# Design review: an antibody Fv against an Opitutae cupin protein

The target was a cupin type-2 domain-containing protein from Opitutae, possibly one domain of it: MKISLLTWLTFSCLGAGLFAAETAKKPIMKSSVFDWNQLAVVATKTGERRQVFNGPTATLDNFSGHITTLRPGEIAHAPHRHPDEEMVIVKEGTLEVTINNEVRRAGTGSIFFYAPHDLHGMKNIGETNASYFVFRFVTAKTPPQN

The starting antibody Fv was: VH: EVQLQESGAELMKPGASVKISCKATGYTFTRYSMEWIKQRPGHSLEWIGEIVLYDGKLYYNEKVKGKVTFTADASSNTAYMQLSSLTSEDSAVYYCARWSYDDDYWGQGTTLTVSS VL: DIELTQSPATLSVTPGDSVSLSCRASQSVGSELHWYQQKSHESPRLLIKYASELQSGIPSRFSGSGSGTDFTLSINSVETEDFGVYFCQQTEKYPLTFGGGTKLDIK

Co-folded model of the target and the binder:
Amino acid sequence: MKISLLTWLTFSCLGAGLFAAETAKKPIMKSSVFDWNQLAVVATKTGERRQVFNGPTATLDNFSGHITTLRPGEIAHAPHRHPDEEMVIVKEGTLEVTINNEVRRAGTGSIFFYAPHDLHGMKNIGETNASYFVFRFVTAKTPPQN
Amino acid sequence: EVQLQESGAELMKPGASVKISCKATGYTFTRYSMEWIKQRPGHSLEWIGEIVLYDGKLYYNEKVKGKVTFTADASSNTAYMQLSSLTSEDSAVYYCARWSYDDDYWGQGTTLTVSS
Amino acid sequence: DIELTQSPATLSVTPGDSVSLSCRASQSVGSELHWYQQKSHESPRLLIKYASELQSGIPSRFSGSGSGTDFTLSINSVETEDFGVYFCQQTEKYPLTFGGGTKLDIK
Repeated sequence: MKISLLTWLTFSCLGAGLFAAETAKKPIMKSSVFDWNQLAVVATKTGERRQVFNGPTATLDNFSGHITTLRPGEIAHAPHRHPDEEMVIVKEGTLEVTINNEVRRAGTGSIFFYAPHDLHGMKNIGETNASYFVFRFVTAKTPPQN
Repeated sequence: EVQLQESGAELMKPGASVKISCKATGYTFTRYSMEWIKQRPGHSLEWIGEIVLYDGKLYYNEKVKGKVTFTADASSNTAYMQLSSLTSEDSAVYYCARWSYDDDYWGQGTTLTVSS
Repeated sequence: DIELTQSPATLSVTPGDSVSLSCRASQSVGSELHWYQQKSHESPRLLIKYASELQSGIPSRFSGSGSGTDFTLSINSVETEDFGVYFCQQTEKYPLTFGGGTKLDIK
């Protein structure tokens, strides 16, 4: 799954003049409660994904949250890097986390953080489904995409 | 050693049904999904669907809607694919496969011939 | 459904040549693109997973690249055992789909 930049264009064309299309902004996220049982589930070969939110906040250029469920033996994605900071909270299961060259085990309640551009990957090494929350943050200080 | 052993070749008449088996050995059967793949002579591979043996969920390619039924027997480590209302278009080699991040395993293939 | 278009359909080469095979997806599959080899009368075998990761036991003359919609399988210095058919597969979205294949023939 990838975070995409969303650009909204509203187009109004009057007469012969050249009008720049107006870019619609996503609304600033308000205080909200998201109930597990209300989240839409998307099934994938590796498990399930539940999108929770993805948009700007009062202080963040973007804040996104989703929940990933991995079947036994599966990985979240090919090991990758990105400029936005990321926090993960393990809901259940047993995961193997790789950050750069270091491998760690993580279980229920484990919390970890990826700095910008860290090479990171995650694998379900347990016998049951594993689930975890993913939160990604974009600010004015976020480094450029490489 | 992981092995997927499929049932033998089948010669069938149009309108019949057939059940192809895939016996798994060398791993914990209920931990992984089992995939089914069709390959007609001279054609590419076509994913038929999968059974997620951990939780029993089934995923079918829409193109096989109503044609195919997956089942499994955990006591014998065997997955099954039933094809119904056979036509000549069902003549193909059928593979079972276990795909995971670490490894891919395939059965030897079951040749199905449907002829009048 | 995500359609995968492989080109060329057939590629005739002499052992020792280096070749590239193309797979184009009808919509982005990220890095969820895998390459298989199928020799005559055999089951397929995984070569490259997640666009560029070499499967254990596969010779290093095989490599993969690309992301999104455009992917390439490269074989440096083709050997006689490399002749056969090559398929790409996407696992980003159900239904899982394969490309039409590229046949690698001896010239």

The site consisted mostly of loops. Target Lys45 formed a salt bridge with heavy-chain Glu35 and lay against heavy-chain Trp99 and light-chain Thr91, Tyr94 and Leu96. The target stretch from Arg71 to Ala78 met both chains, while target Glu48, Lys123 and Glu127 paired with heavy-chain Lys57, Asp102 and Arg31, respectively. Numbering is sequential along each chain.

Nothing was measured: all structures and effects on binding were model predictions. Each mutant was built from and compared with the incumbent, the best design so far.

## Heavy-chain Y101F and light-chain Y50V

This pair was predicted to impair binding severely. Both tyrosines had rested on target Ile75, with light-chain Tyr50 also covering target Ala78. The mutations removed a hydroxyl from one and the ring from the other. The mutant could not be placed reliably, leaving their separate costs unknown.

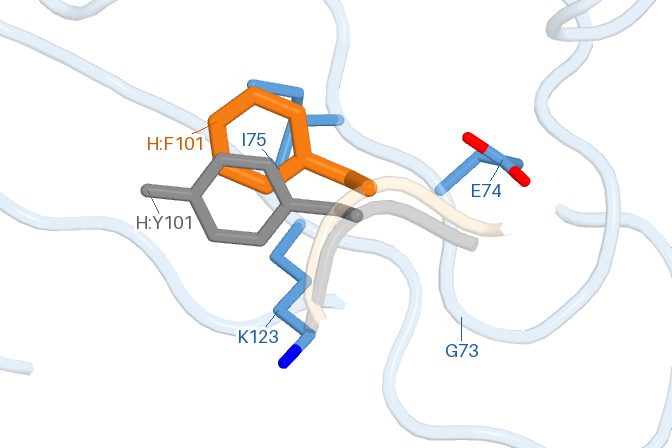
Heavy-chain Y101F is overlaid on the earlier pose near target Ile75 and Lys123, with the old side chain gray, the new one orange and the target blue. Throughout, dashed lines are the polar contacts of just the one model drawn; the text counts only contacts that most of the models share.

## Heavy-chain R31K/Y101F

R31K/Y101F came out far behind in the prediction. Heavy-chain Arg31, in CDR-H1, had contacted target Pro72 and Glu127, and lysine preserved its charge, yet no dependable complex emerged. Y101F was common to both mutants so far, raising the possibility that the hydroxyl mattered.

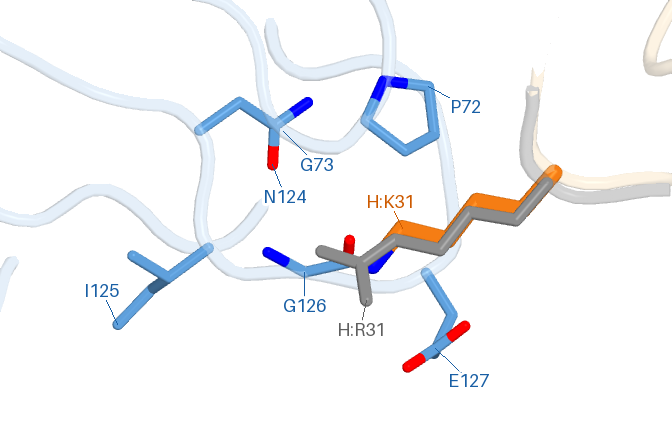
Heavy-chain R31K is overlaid on the earlier pose beside target Pro72 and Glu127.

## Heavy-chain R31K/W99T

Predicted affinity increased with R31K/W99T, which became the incumbent. Heavy-chain Lys31 kept the salt bridge to target Glu127 but lost the contact with target Pro72. In CDR-H3, tryptophan packing against target Lys45 gave way to a hydrogen bond from the backbone of heavy-chain Thr99. A smaller side chain may have let the lysine approach that backbone.

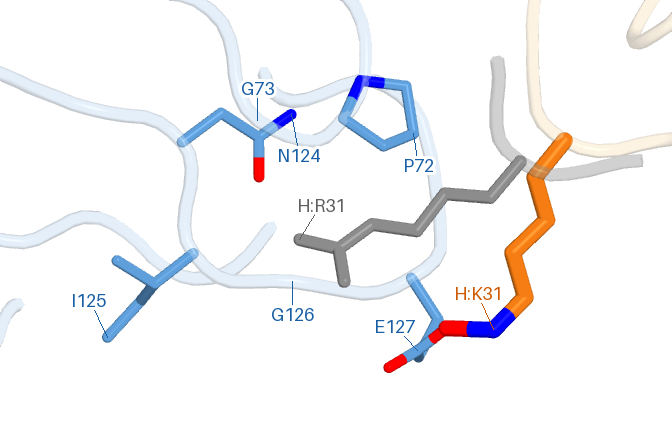
Heavy-chain R31K is shown with target Pro72, Gly126 and Glu127.

## Heavy-chain Y54L and light-chain Y94D

The predicted effect of these mutations was strongly negative. Heavy-chain Tyr54 had leaned on target Thr128 and Asn129, while light-chain Tyr94 had spanned target Ala43 to Lys45 and hydrogen-bonded to that loop's backbone. Aspartate probably could not cover the same surface, but without a trustworthy structure neither mutation could be singled out.

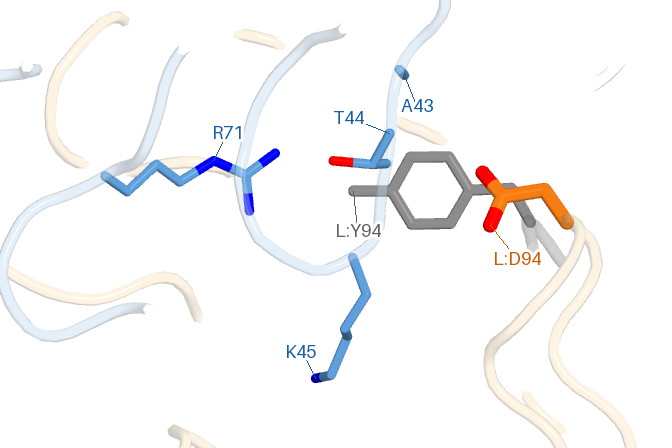
Light-chain Y94D appears beside target Ala43, Thr44, Lys45 and Arg71.

## Heavy-chain S100E/Y101F

S100E/Y101F underperformed badly in silico. Heavy-chain Ser100 had grazed target Glu74, and heavy-chain Tyr101 had lain against target Ile75 and Lys123. The new contacts were unresolved. Repulsion between the added glutamate and target Glu74 was plausible, as was a cost from again deleting the tyrosine hydroxyl.

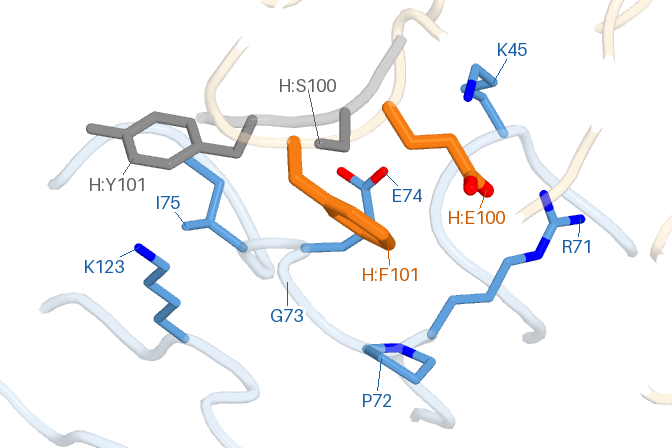
Heavy-chain S100E/Y101F is superimposed on the earlier pose near target Glu74, Ile75 and Lys123.

## Heavy-chain Y59A/Y101W

With Y59A/Y101W, predicted affinity decreased sharply. Alanine removed the CDR-H2 ring that had covered target Ala43, and tryptophan put a larger ring where tyrosine had met target Ile75 and Lys123. Lost packing or crowding could have been responsible, but no reliable arrangement was found to distinguish them.

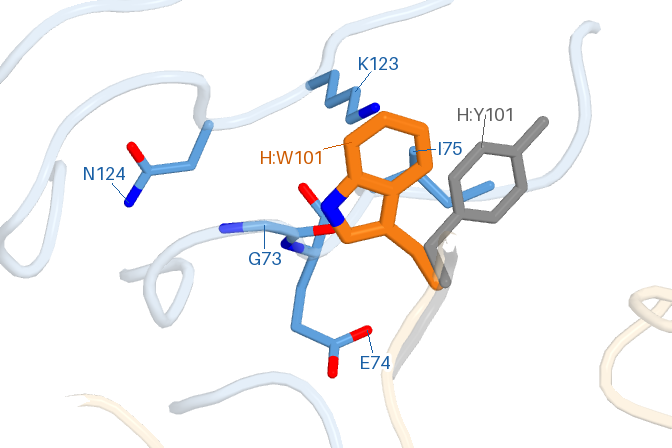
Heavy-chain Y101W is laid onto the earlier pose near target Ile75 and Lys123.

## Heavy-chain T99E and light-chain T91N

This mutant fell far behind the incumbent in the prediction. Both threonines had contacted target Lys45, and the mutant had no well-defined binding mode. Glutamate might seem a natural partner for lysine, but heavy-chain Glu35 already filled that role. More polar groups in this confined space may have cost more to strip of water than they repaid.

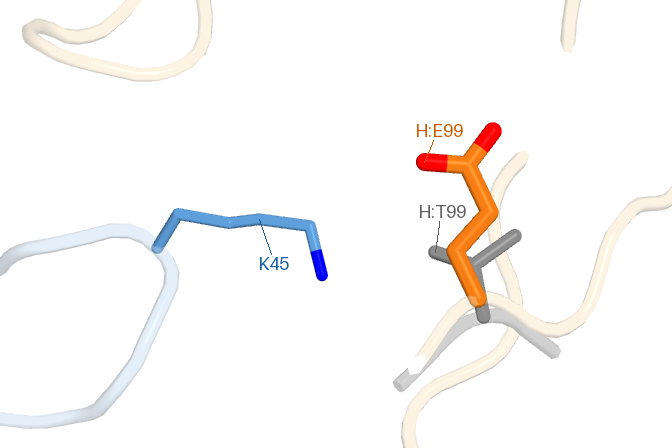
Heavy-chain T99E is shown with target Lys45.

## Heavy-chain K31R/T99Q

K31R/T99Q left predicted affinity essentially unchanged, and the incumbent stayed. Heavy-chain Arg31 paired with target Glu127, heavy-chain Gln99 kept the backbone hydrogen bond to target Lys45, and light-chain Ser31 gained one to the backbone of target Ala78. This mutant differed from the start only by W99Q, which suggested that replacing the tryptophan had driven the earlier gain.

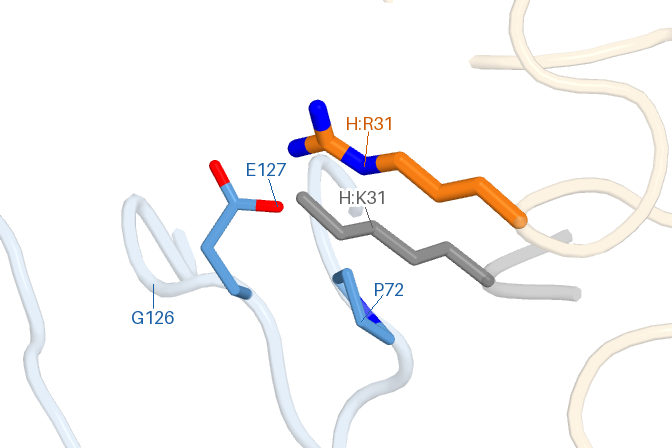
Heavy-chain K31R appears with target Pro72, Gly126 and Glu127.

## Heavy-chain V52A and light-chain Y50F

Together these were predicted to impair binding greatly. Heavy-chain Ala52 lost valine's contact with target Arg71, and heavy-chain Tyr54 left target Thr128 to engage that arginine. Light-chain Phe50 retained target Ile75 and Ala78 and added His77, while heavy-chain Thr99 gained a hydrogen bond to target Lys45. The disturbed CDR-H2 packing looked the likelier cause, although the missing hydroxyl could have contributed.

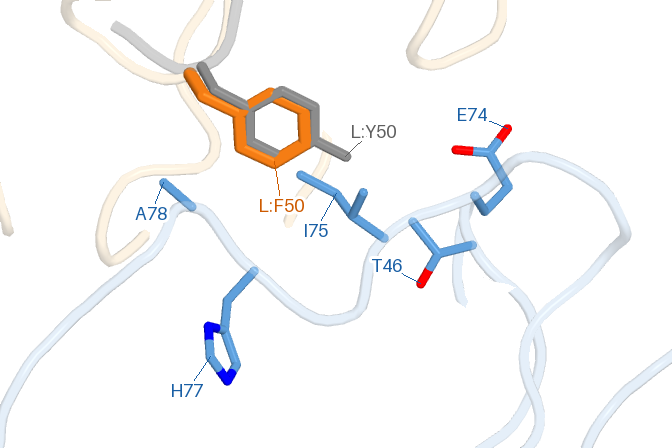
Light-chain Y50F is shown beside target Ile75, His77 and Ala78.

## Heavy-chain Y59D and light-chain Y50F

This combination underperformed by a wide margin in silico. Heavy-chain Tyr59 had covered target Ala43, whose methyl group offers a carboxylate no partner. The light-chain ring that had met target Ile75 and Ala78 again lost its hydroxyl. With no credible complex to inspect, either mutation remained suspect.

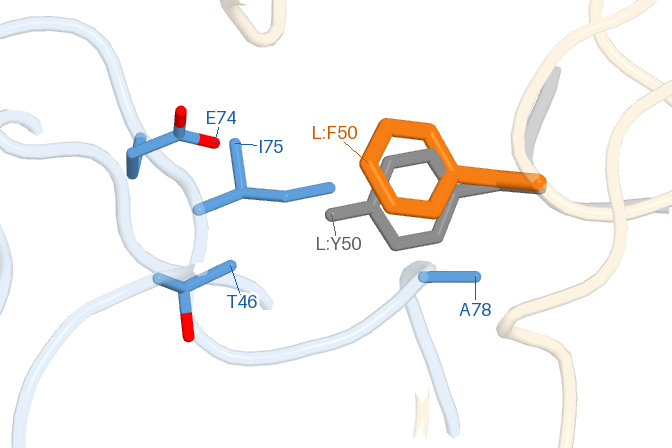
Light-chain Y50F is overlaid on the earlier pose near target Glu74, Ile75 and Ala78.

## Heavy-chain Y54L and light-chain E32S

These mutations were predicted to improve binding, and both were carried forward. Heavy-chain Leu54 traded tyrosine's contacts with target Thr128 and Asn129 for target Pro72, a suitable nonpolar partner. Light-chain Glu32 had only brushed target Ala76 and His77, and serine made no persistent contact. Hydrogen bonds appeared elsewhere, from light-chain Ser31 to the backbone of target Ala78 and from heavy-chain Thr99 to target Lys45.

The credit could not be divided. However, tolerance of Y54L here pointed to light-chain Y94D as the liability in their earlier pairing.

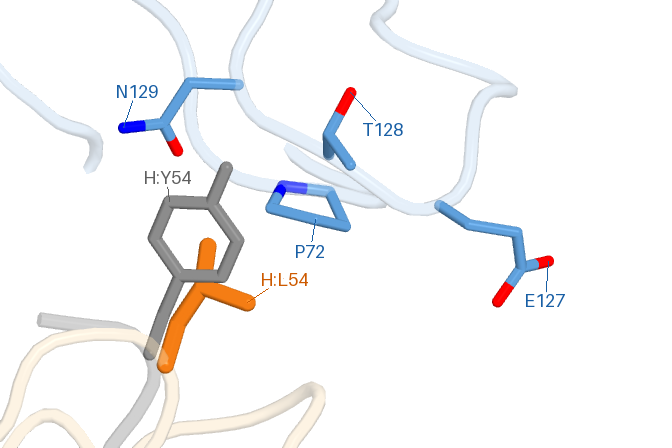
Heavy-chain Y54L is shown among target Pro72, Thr128 and Asn129.

## Heavy-chain Y32L/Y59R

Y32L/Y59R had a large negative predicted effect. Heavy-chain Tyr32 had made only glancing contact with target Pro72, whereas heavy-chain Tyr59 had sat against target Ala43. The mutant's placement was uncertain. Alanine, aspartate and arginine at heavy-chain position 59 had now all accompanied large losses, consistent with a need for the ring, though none was tested alone.

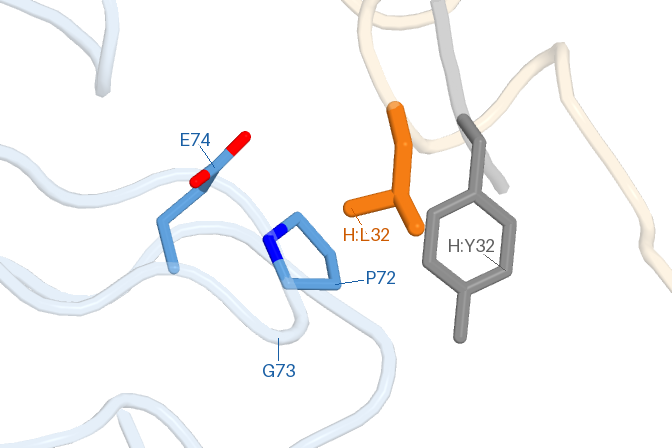
Heavy-chain Y32L appears near target Pro72, Gly73 and Glu74.

## Heavy-chain L54S and light-chain Y50D

Predicted affinity decreased steeply for this pair. Heavy-chain Ser54 still touched target Pro72 and added a hydrogen bond to target Asn129. Light-chain Asp50, however, lost the packing across target Ile75, His77 and Ala78, and light-chain Ser31 lost its hydrogen bond. A short, charged side chain probably suited this largely nonpolar patch poorly.

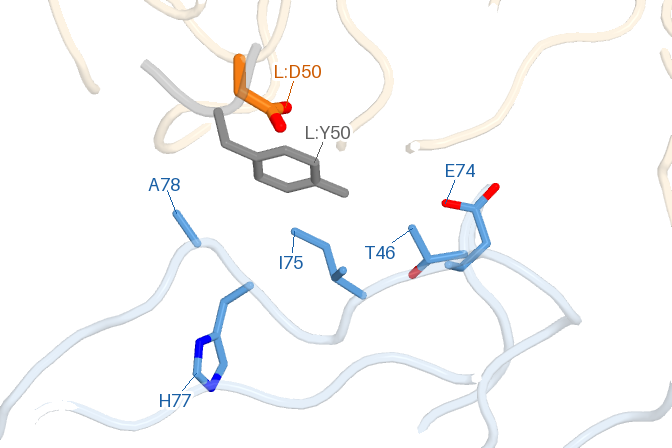
Light-chain Y50D is shown with target Ile75, His77 and Ala78.

## Heavy-chain D102T and light-chain Y94R

The prediction put this mutant far behind. Heavy-chain Thr102 exchanged the salt bridge with target Lys123 for a hydrogen bond to the backbone of target Gly73. Light-chain Arg94 kept the hydrogen bond to the backbone of target Thr44 but lost the packing along that loop. Hydrogen bonds apparently could not make up for the missing charge pair and ring.

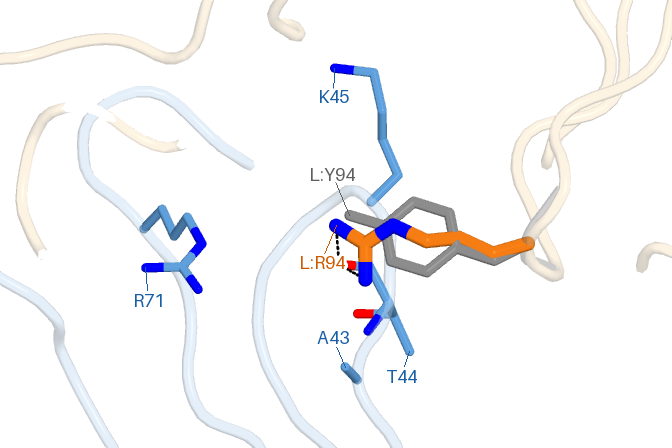
Light-chain Y94R appears beside target Ala43, Thr44 and Lys45.

## Heavy-chain S100G and light-chain L96I

These two mutations were predicted to impair binding severely. Heavy-chain Ser100 had scarcely reached target Glu74, and light-chain Leu96 had flanked target Lys45. Glycine may have loosened CDR-H3, or isoleucine's branching may have crowded the lysine. No reliable complex was obtained, and the old contacts did not explain so large a loss.

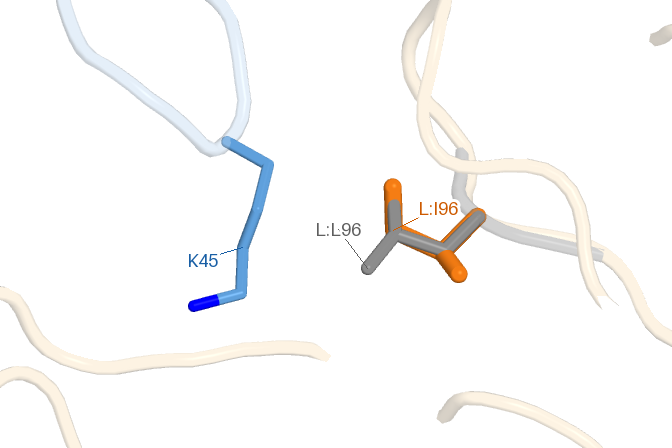
Light-chain L96I is superimposed on the earlier pose beside target Lys45.

## The final design and the target's preferences

The best design combined heavy-chain R31K/Y54L/W99T with light-chain E32S and came out far ahead of the start in the prediction: VH: EVQLQESGAELMKPGASVKISCKATGYTFTKYSMEWIKQRPGHSLEWIGEIVLLDGKLYYNEKVKGKVTFTADASSNTAYMQLSSLTSEDSAVYYCARTSYDDDYWGQGTTLTVSS VL: DIELTQSPATLSVTPGDSVSLSCRASQSVGSSLHWYQQKSHESPRLLIKYASELQSGIPSRFSGSGSGTDFTLSINSVETEDFGVYFCQQTEKYPLTFGGGTKLDIK

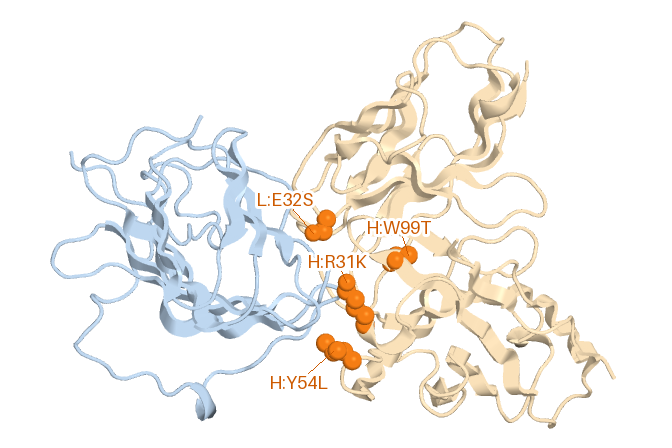
The final complex shows the target in pale blue and the binder in pale orange, with side chains changed from the start as orange spheres.

Around target Lys45, the predictions favored an acidic partner at heavy-chain Glu35, packing from light-chain Thr91 and Leu96, and threonine or glutamine over tryptophan at heavy-chain position 99. The preferred designs also kept complementary charges: lysine or arginine at heavy-chain position 31 for target Glu127, heavy-chain Lys57 for target Glu48, and heavy-chain Asp102 for target Lys123.

Across the target's loops, the predictions favored tyrosines at heavy-chain positions 59 and 101 and light-chain positions 50 and 94. Aliphatic heavy-chain Val52 and Leu54 covered target Arg71 and Pro72, with the leucine favored alongside a small, neutral light-chain Ser32. Because mutations came in pairs, individual preferences remained inferences. The predictions argued against adding acid beside target Lys45 or Glu74, putting charges where rings had packed, and replacing those tyrosines, even with another aromatic residue where that was tried.